A phenylalanine on a helix of the target sat at the heart of this site, with valine and leucine side chains nearby and charged residues around them. The target was an RWD domain-containing protein from the virilis group, possibly a single domain of it, and its partner was a helical minibinder of 65 residues. Every structure and outcome described here was predicted by computer, and none was tested in an experiment.

The target sequence: MSECEEAERKDKLESVARFNKNLQSNEVLTLHYLGLPYMVLCRSPQLRLKVPLSTCNYLDGETEGIALQLIFTCPANYPLQLPIVEMVEKRNVNRELDKKLREEIAVALEQHLGLYMIVPVVTRVQMLLNNELRHH

The starting binder: NNMTLKELVKKYFDSKNKDDKGVKKFVEKGIEMGDIEEFLRLLQEYGAKDPEARRKVAKELIKQL

Computed backbone of the complex, before any changes:
């Protein structure tokens, strides 16, 4: 009896893990379909993605352009748990913008708990970078 | 009770009161009905429209699994 119940629980947990892994694979496909730039750093043991973001004047080569890379590290049960999101290779991201980005990333992640989070975070960060150009 | 998993999920997300006891009972019932993959799929579908409820369900689901 208890061994049968434990085997059923293990099967259920494996089904959940398989479901979440499929969601993670589908999210990468969504990035590809949407034409968003990304690089898969690792698929196992955890999905790791790098997503470059920049302002339009950065792409035009202007020295005041803003750029950064987001690295998402997705735990096995993502999206039921939040990914780790790191900002790296930052250009023209001052302390105040850095703080604002971290706060807004945290808000966007929490708002999307249980659903895909990468596109919403990327979109929110892109909007913040564009707004920063407009206001300073 | 002859309620389908879809009817259970739809009823929960349509309800106006989603307190902590309610979410715990909902998740317990959803897991108990035996088709966990369909339950997760329905949570994606119906939870998309209600971020606060979705967040609470996700947190409770992790606790019970």
């Amino acid at each position: 009896m208890s061994e049968c119940e434990e085997a059923e629980r293990k099967d259920k947990l494996e089904s959940v893990a398989r479901f979440n892994k499929n969601l993670q694979s589908n999210e990468v496909l969504t990035l590809h379909y949407l034409g968003l730039p990304y690089m898969v750093l690792c698929r196992s043991p955890q999905l790791r993605l790098k997503v470059p973001l920049s302002t339009c004047n950065y792409l035009d080569g202007e020295t005041e352009g803003i750029a950064l890379q987001l690295i998402f590290t997705c735990p096995a049960n993502y999206p039921l748990q939040l990914p780790i999101v790191e900002m790296v290779e930052k250009r023209n991201v001052n302390r105040e913008l850095d703080k604002k980005l971290r706060e807004e990333i945290a808000v966007a992640l929490e708002q999307h708990l249980g659903l895909y989070m990468i596109v919403p975070v990327v979109t929110r960060v892109q909007m913040l970078l564009n707004n920063e150009l407009r206001h300073h | 009770n002859n309620m389908t998993l879809k009817e259970l999920v739809k009823k929960y997300f349509d309800s106006k009161n989603k307190d902590d006891k309610g979410v715990k009972k909902f998740v317990e019932k959803g897991i108990e009905m035996g088709d966990i993959e369909e339950f997760l799929r329905l949570l994606q579908e119906y939870g998309a429209k209600d971020p606060e409820a979705r967040r609470k369900v996700a947190k409770e689901l992790i606790k019970q699994l």

In the starting model, the binder's third helix lay against the target helix carrying that phenylalanine, Phe19. Its fourth helix met the target's Glu110 and the loops bearing Leu80 and Leu113. Each round made replacements in the best binder so far, which we will call the reference, and was judged against it.

The first round combined Arg41→Thr and Lys59→Glu. On the third helix, Arg41 had rested against target Phe19; on the fourth, Lys59 had formed a salt bridge with target Glu110 and touched Leu113. The variant was expected to be a far weaker binder. It could not be placed reliably on the target. Setting one negative charge opposite another was a plausible cause, though the short threonine may also have left Phe19 uncovered.

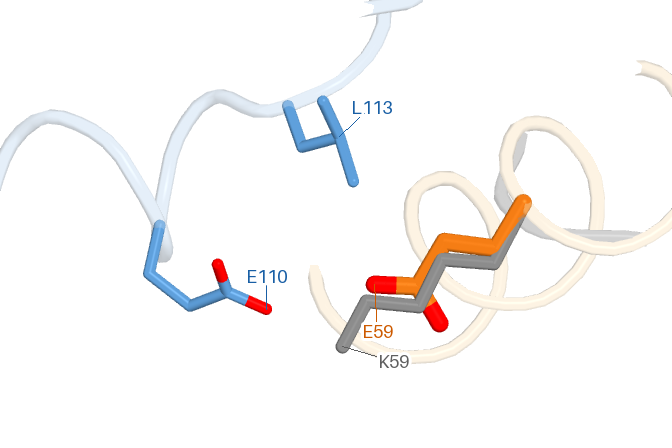
Lys59→Glu is laid onto the reference pose beside target Glu110 and Leu113, with the old side chain gray, the new one orange and target residues blue. Throughout, dashed lines are the polar contacts of just the one model drawn; only those that persist from model to model count as bonds in the text.

Round two paired Leu40→Met with Lys59→Gln. Leu40, on the third helix, had nestled against target Val16 and Phe19, while Lys59 had been the partner of target Glu110. The prediction was for a much weaker binder, with no dependable bound arrangement. Glutamine cannot form a salt bridge, and methionine is more flexible than leucine, so either could have been responsible.

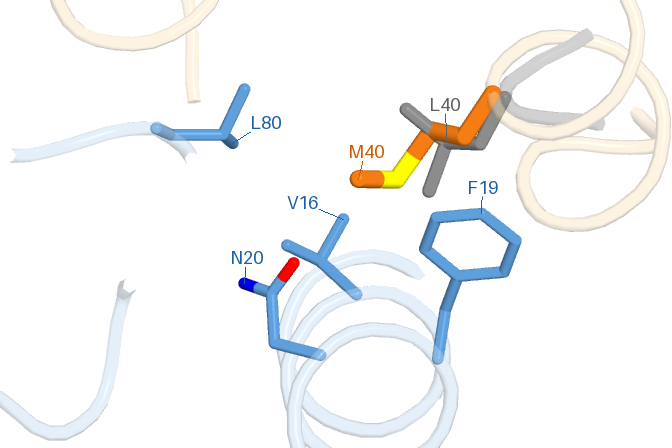
Leu40→Met is shown with target Val16, Phe19, Asn20 and Leu80.

Next came Leu40→Phe and Arg55→Leu, changing the leucine beside target Val16 and Phe19 and a fourth-helix arginine that had paired with target Glu110 and leaned on Leu113. This design was expected to bind far more weakly, and its position was uncertain. The ring may have been too bulky, or the arginine's charge may have been missed.

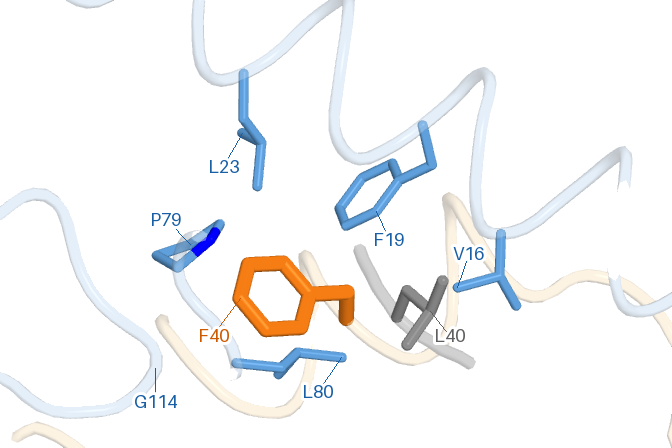
Leu40→Phe appears among target Val16, Phe19, Leu23 and Leu80.

In round four, Leu40→Phe was accompanied by Glu37→Leu. One turn from Leu40 and its hydrophobic contacts, the binder's Glu37 had touched target Ser15 and made a salt bridge with Arg18. A far weaker binder was expected, and no trustworthy complex emerged. Extra hydrophobic surface apparently could not stand in for the original shape and charge.

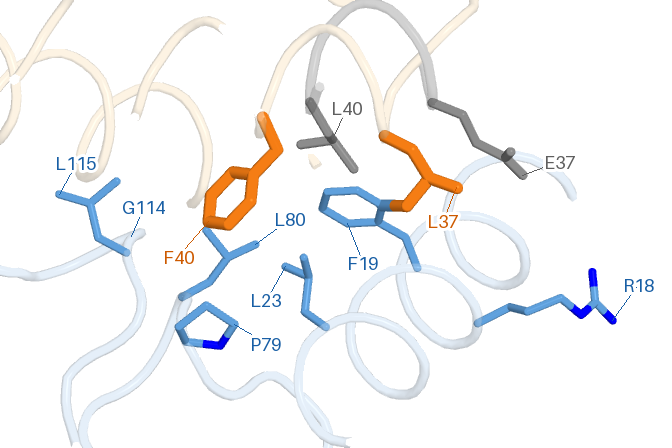
Leu40→Phe and Glu37→Leu are drawn with target Arg18, Phe19, Leu23 and Leu80.

Round five tried Gln44→Thr with Arg55→Leu. Gln44 had reached from the third helix to target Phe19 and Leu23 and hydrogen-bonded to the backbone of Gly114; Arg55 had engaged target Glu110 and Leu113. The pair was expected to make a much weaker binder. With no reliable placement to inspect, one could only suspect that the shorter side chains fell short of their partners.

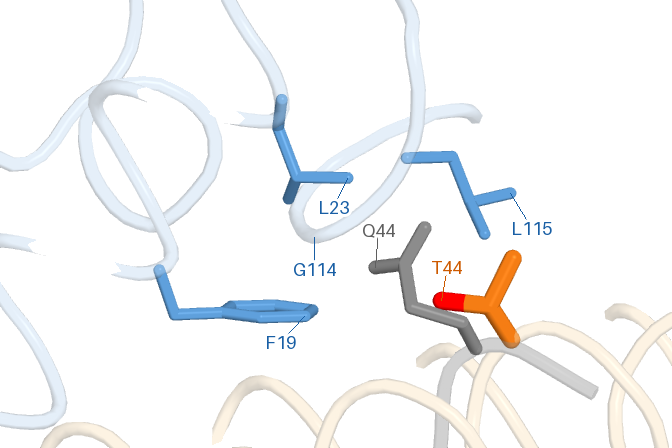
Gln44→Thr is seen near target Phe19, Leu23, Gly114 and Leu115.

The sixth round brought Ile31→Leu and Gln44→His. Ile31, on the second helix, had lain against target Lys12, and Gln44 had spanned target Phe19, Leu23 and Gly114. The variant was expected to be a weaker binder, although the drop was smaller than in earlier rounds. Its contacts remained unresolved. Histidine's rigid ring may have imitated glutamine imperfectly, but its effect could not be separated from the leucine's.

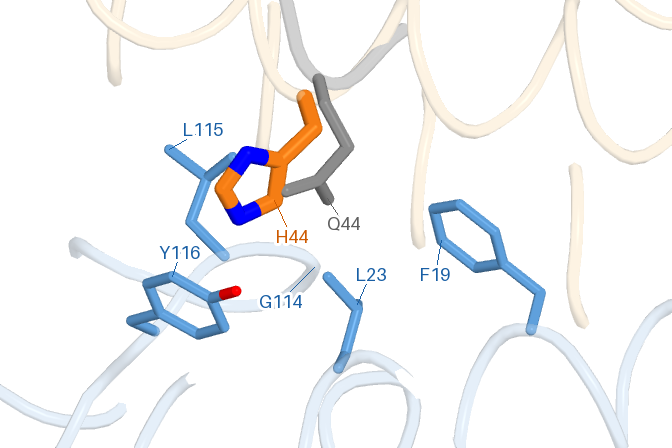
Gln44→His is shown beside target Phe19, Leu23, Gly114, Leu115 and Tyr116.

Round seven joined Ile31→Met, at the contact with target Lys12, to Arg55→Phe, at the contact with target Glu110 and Leu113. Predicted binding was far weaker, and the binder had no convincing position. Phenylalanine could in principle cover a leucine, but it offered no charge to the glutamate.

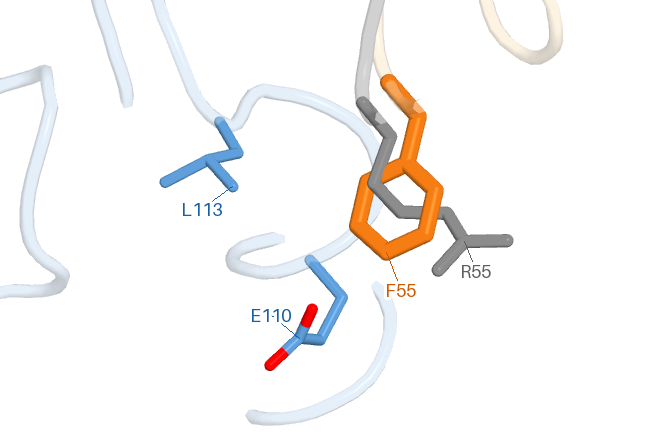
Arg55→Phe appears with target Glu110 and Leu113.

Round eight changed the same positions, facing target Lys12 and Glu110, through Ile31→Val and Arg55→Asp. The result was expected to be a much weaker binder. No reliable contacts could be read, but an aspartate close to target Glu110 would probably have been repelled.

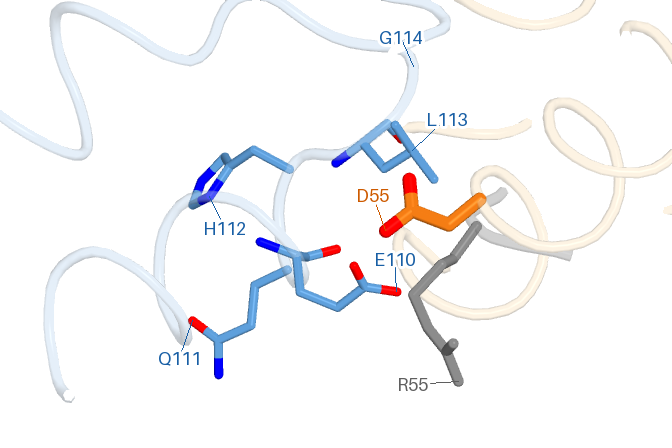
Arg55→Asp is laid onto the reference pose alongside target residues Glu110 through Gly114.

Round nine made a single replacement, Leu40→Arg, where leucine had met target Val16 and Phe19. A far weaker binder was predicted, with no settled place on the target. Burying a charge in that hydrophobic patch would likely have been costly.

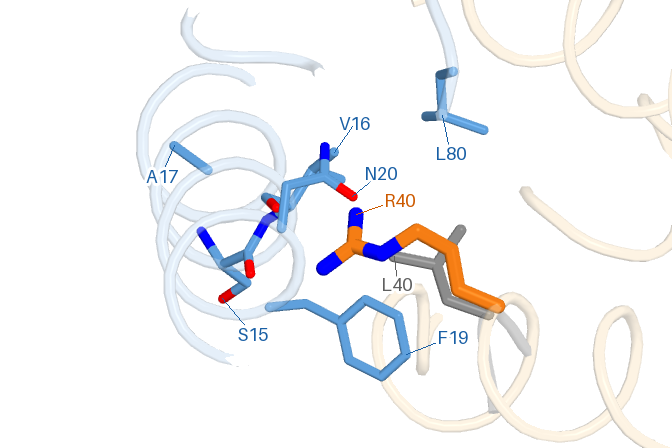
Leu40→Arg is laid onto the reference pose near target Val16, Phe19, Asn20 and Leu80.

In round ten, Arg55→Trp altered only the residue that had engaged target Glu110 and Leu113. This variant was expected to be a far weaker binder, and its complex was too uncertain to interpret. Here the loss could be assigned to binder position 55, suggesting that a large ring was a poor substitute for a flexible, positively charged chain.

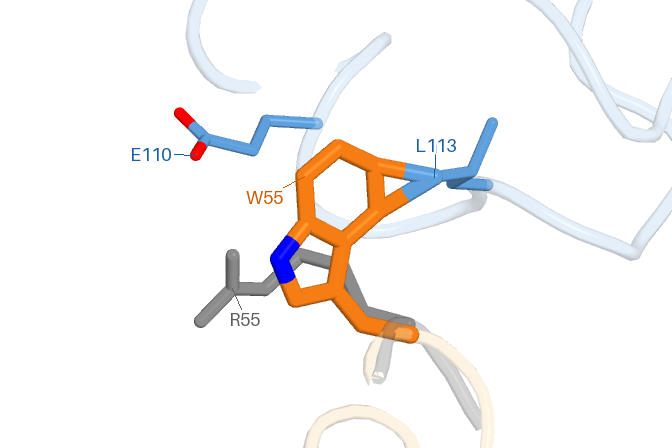
Arg55→Trp is drawn next to target Glu110 and Leu113.

Round eleven tested Arg41→Tyr, at a position that had rested on target Phe19. The expectation was a much weaker binder, again without a dependable placement. Aromatic rings often pair well, but arginine can lay both its chain and its charged end against a ring, and that may have suited this spot better.

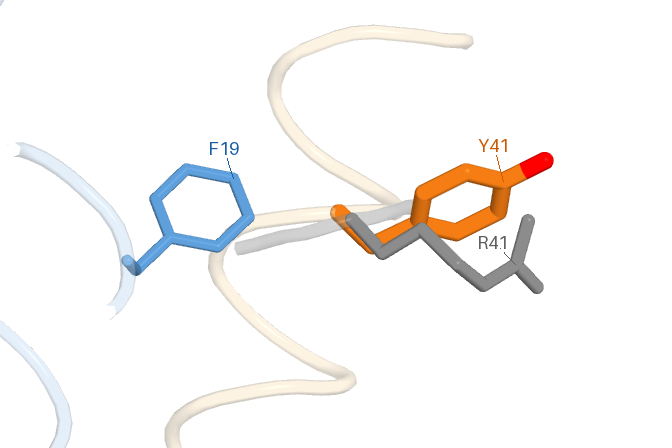
Arg41→Tyr is shown with target Phe19.

Round twelve introduced Ile36→Met near the start of the third helix, where isoleucine had touched target Lys12. This design was expected to be a stronger binder, and it became the reference. Met36 kept that contact and also reached target Val16. The backbone of binder Ile31 gained a hydrogen bond to target Lys12, while binder Leu65 lost its contact with that lysine. The longer, unbranched side chain probably helped by extending onto the hydrophobic patch.

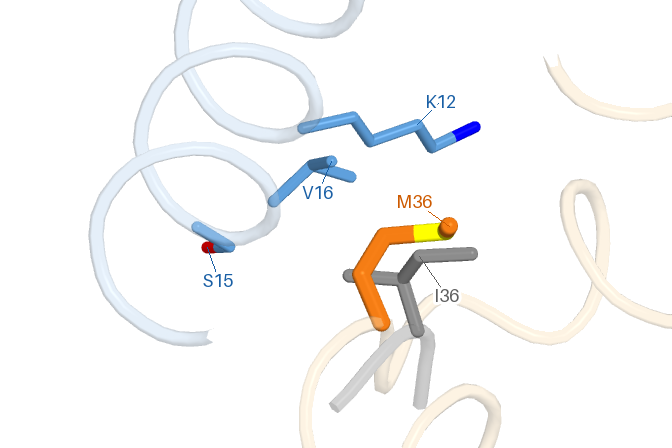
Ile36→Met appears beside target Lys12, Ser15 and Val16.

Round thirteen added Ala58→Val and Lys59→Arg on the fourth helix. Both old residues had touched target Leu113, and the lysine had paired with Glu110. A far stronger binder was expected, and both replacements were carried forward with Met36. Val58 contacted target Leu80 as well as Leu113, while Arg59 preserved the lysine's interactions. Elsewhere, binder Gln44 gained target Leu115 and binder Pro51 gained target Gln111, whereas binder Arg54 drew away from target Gly114 and binder Ile62 from target Asn77 and Gln81. Valine may have filled a gap between the leucines, but neither replacement was tested alone.

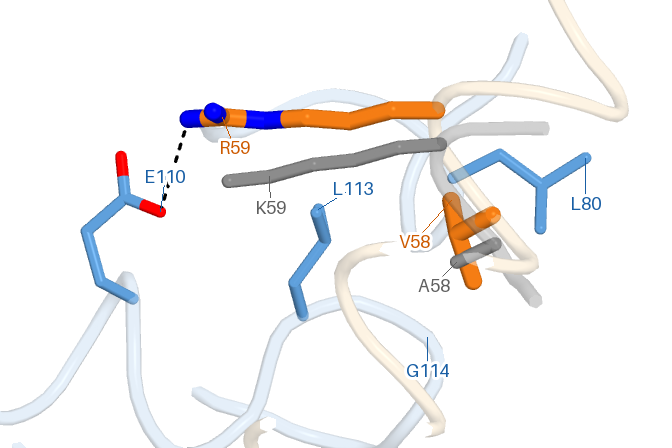
Ala58→Val and Lys59→Arg are seen with target Leu80, Glu110, Leu113 and Gly114.

The fourteenth round made Gly30→Ala in the second helix, where glycine had no lasting contact with the target. The variant was expected to be a weaker binder than the reference. Alanine made no lasting contact either. Binder Arg55 gained packing against target Glu110 and binder Pro51 lost target Gln111, but these shifts did not clearly explain the result.

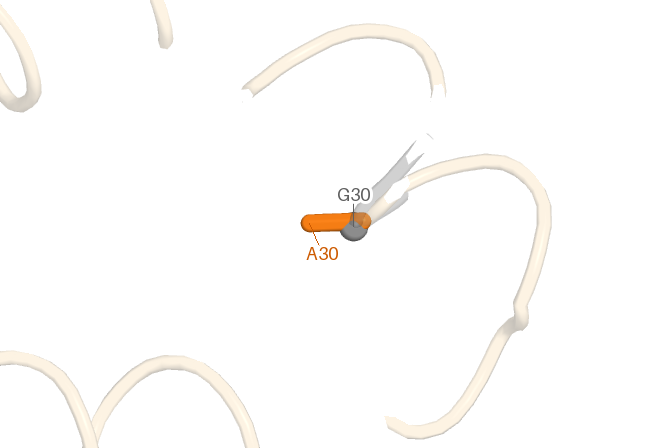
Gly30→Ala is shown with no target residue near enough to draw.

Round fifteen combined Gly34→Glu and Glu37→Gln. Gly34, in a binder loop, had only grazed target Lys12, while Glu37 had lain against target Ser15 and Phe19 and paired with Arg18. Binding was predicted to be far weaker. Glu34 found no steady partner, and Gln37 merely brushed the glutamate's former neighbours. Binder Ile31 also lost its hydrogen bond to target Lys12, and binder Met36 its contact with target Val16. The missing salt bridge was a likely factor, though replacing a loop glycine could also have strained the backbone.

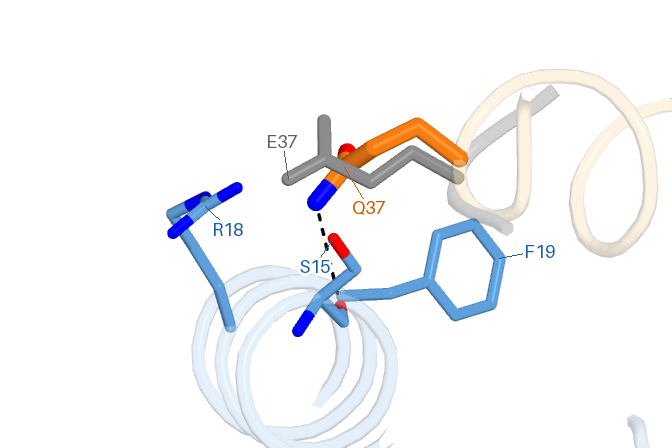
Glu37→Gln is drawn with target Ser15, Arg18 and Phe19.

In round sixteen, Glu37→Ile alone changed that neighbour of target Ser15, Arg18 and Phe19. It was expected to give a much weaker binder. Isoleucine retained only Ser15, while binder Arg41 slipped off target Phe19 and binder Pro51 off target Gln111. Together with the leucine and glutamine variants, this suggested that a negative charge opposite Arg18 mattered.

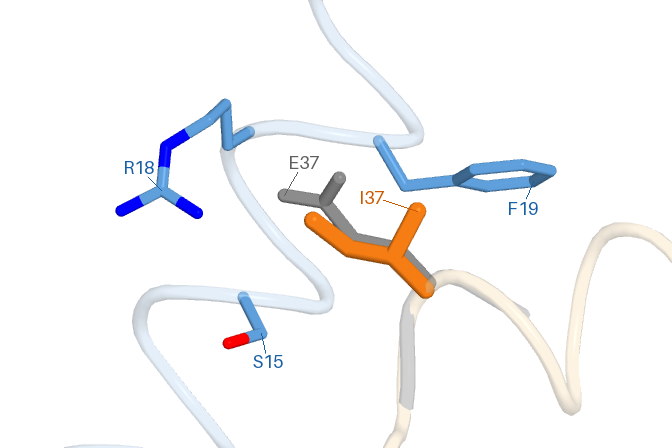
Glu37→Ile appears near target Ser15, Arg18 and Phe19.

Round seventeen paired Gln44→Met with Ile62→Met. Gln44 had touched target Phe19, Leu23 and Leu115 and bonded to the Gly114 backbone; Ile62, on the fourth helix, had touched target Leu80. The design was expected to be a stronger binder and took over as the reference. Met44 kept the hydrophobic contacts without the hydrogen bond, and Met62 reached target Asn77 as well as Leu80, though binder Pro51 lost target Gln111. Methionine, unlike threonine or histidine, has a long flexible chain like glutamine's and may have suited the oily surroundings of position 44. Still, the gain could have come from either replacement.

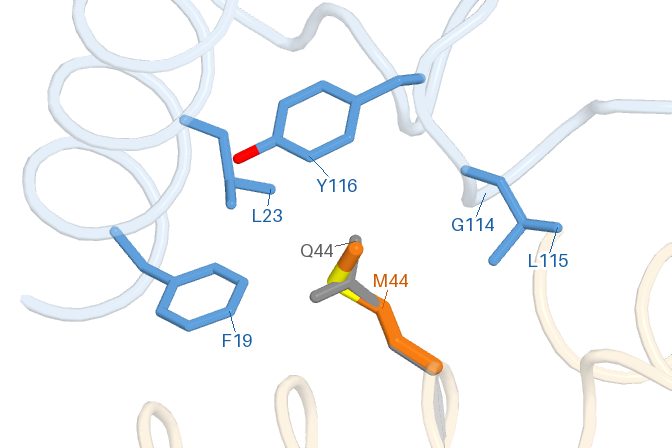
Gln44→Met is shown among target Phe19, Leu23, Gly114, Leu115 and Tyr116.

Round eighteen tried Leu40→Ser and Arg55→Lys. In this reference, Leu40 had contacted target Val16, Phe19 and Leu80, and Arg55 had touched target Leu113 and hydrogen-bonded to the backbone of Glu110. A far weaker binder was expected, and it could not be positioned with confidence. Small, polar serine probably left the hydrophobic patch unfilled, so whether lysine could serve in place of arginine remained open.

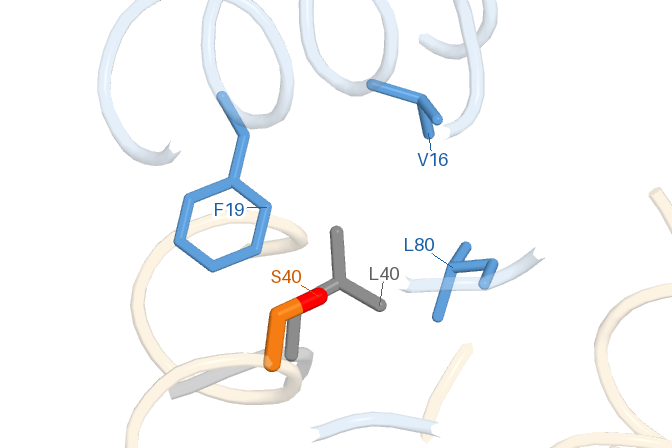
Leu40→Ser is seen beside target Val16, Phe19 and Leu80.

Round nineteen made Leu61→Phe on the fourth helix, where leucine had by then only skimmed target Leu80. The variant was expected to be about as strong a binder as the reference, which stayed in place. The ring met target Val16 and Leu80, binder Met36 gained target Ser15, and binder Pro51 regained target Gln111. However, binder Arg41 lost target Phe19, so the gains and the loss may have cancelled.

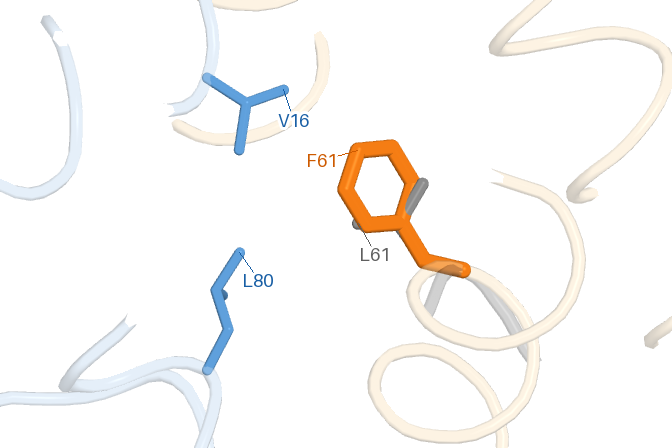
Leu61→Phe is drawn with target Val16 and Leu80.

The best design overall was therefore the one from round seventeen, carrying Ile36→Met, Gln44→Met, Ala58→Val, Lys59→Arg and Ile62→Met. It was expected to be a far stronger binder than the starting design, and its interface was predicted with confidence.

Its sequence: NNMTLKELVKKYFDSKNKDDKGVKKFVEKGIEMGDMEEFLRLLMEYGAKDPEARRKVVRELMKQL

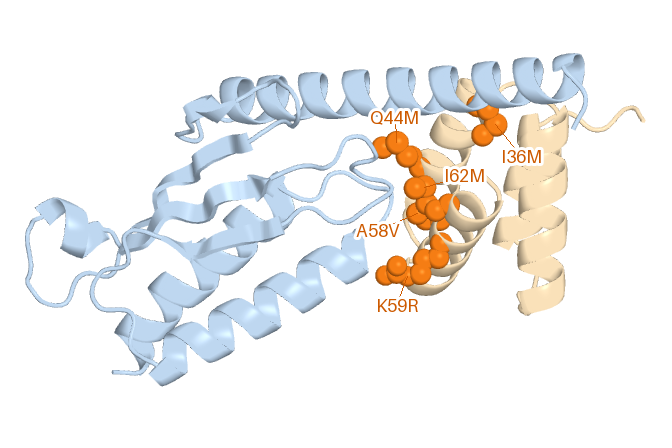
The whole final complex is shown with the target pale blue, the binder pale orange and the side chains that differ from the start as orange spheres.

So what did this target want from a binder? The predictions favored a hydrophobic core, with binder Leu40 against target Val16, Phe19 and Leu80, and binder Met36 reaching from target Lys12 to Val16. They also favored methionine at binder position 44 against target Phe19, Leu23 and Leu115, valine at 58 between target Leu80 and Leu113, and methionine at 62 by target Asn77 and Leu80, although each of those arrived as half of a pair.

Around that core, the predictions favored glutamate at binder position 37 opposite target Arg18, a positive side chain at 59 opposite target Glu110, and arginines at 41 and 55, lying on target Phe19 and Leu113 respectively. Binder Arg54, never varied, held the target backbone at Gln111 and Leu113. Single replacements argued against arginine at binder position 40, tyrosine at 41, tryptophan at 55, isoleucine at 37 and alanine at 30. Paired ones cautioned, less directly, against reshaping Leu40 or removing the positive charge at 59. On the whole, the favored designs extended their nonpolar reach modestly and kept their charged partners in place.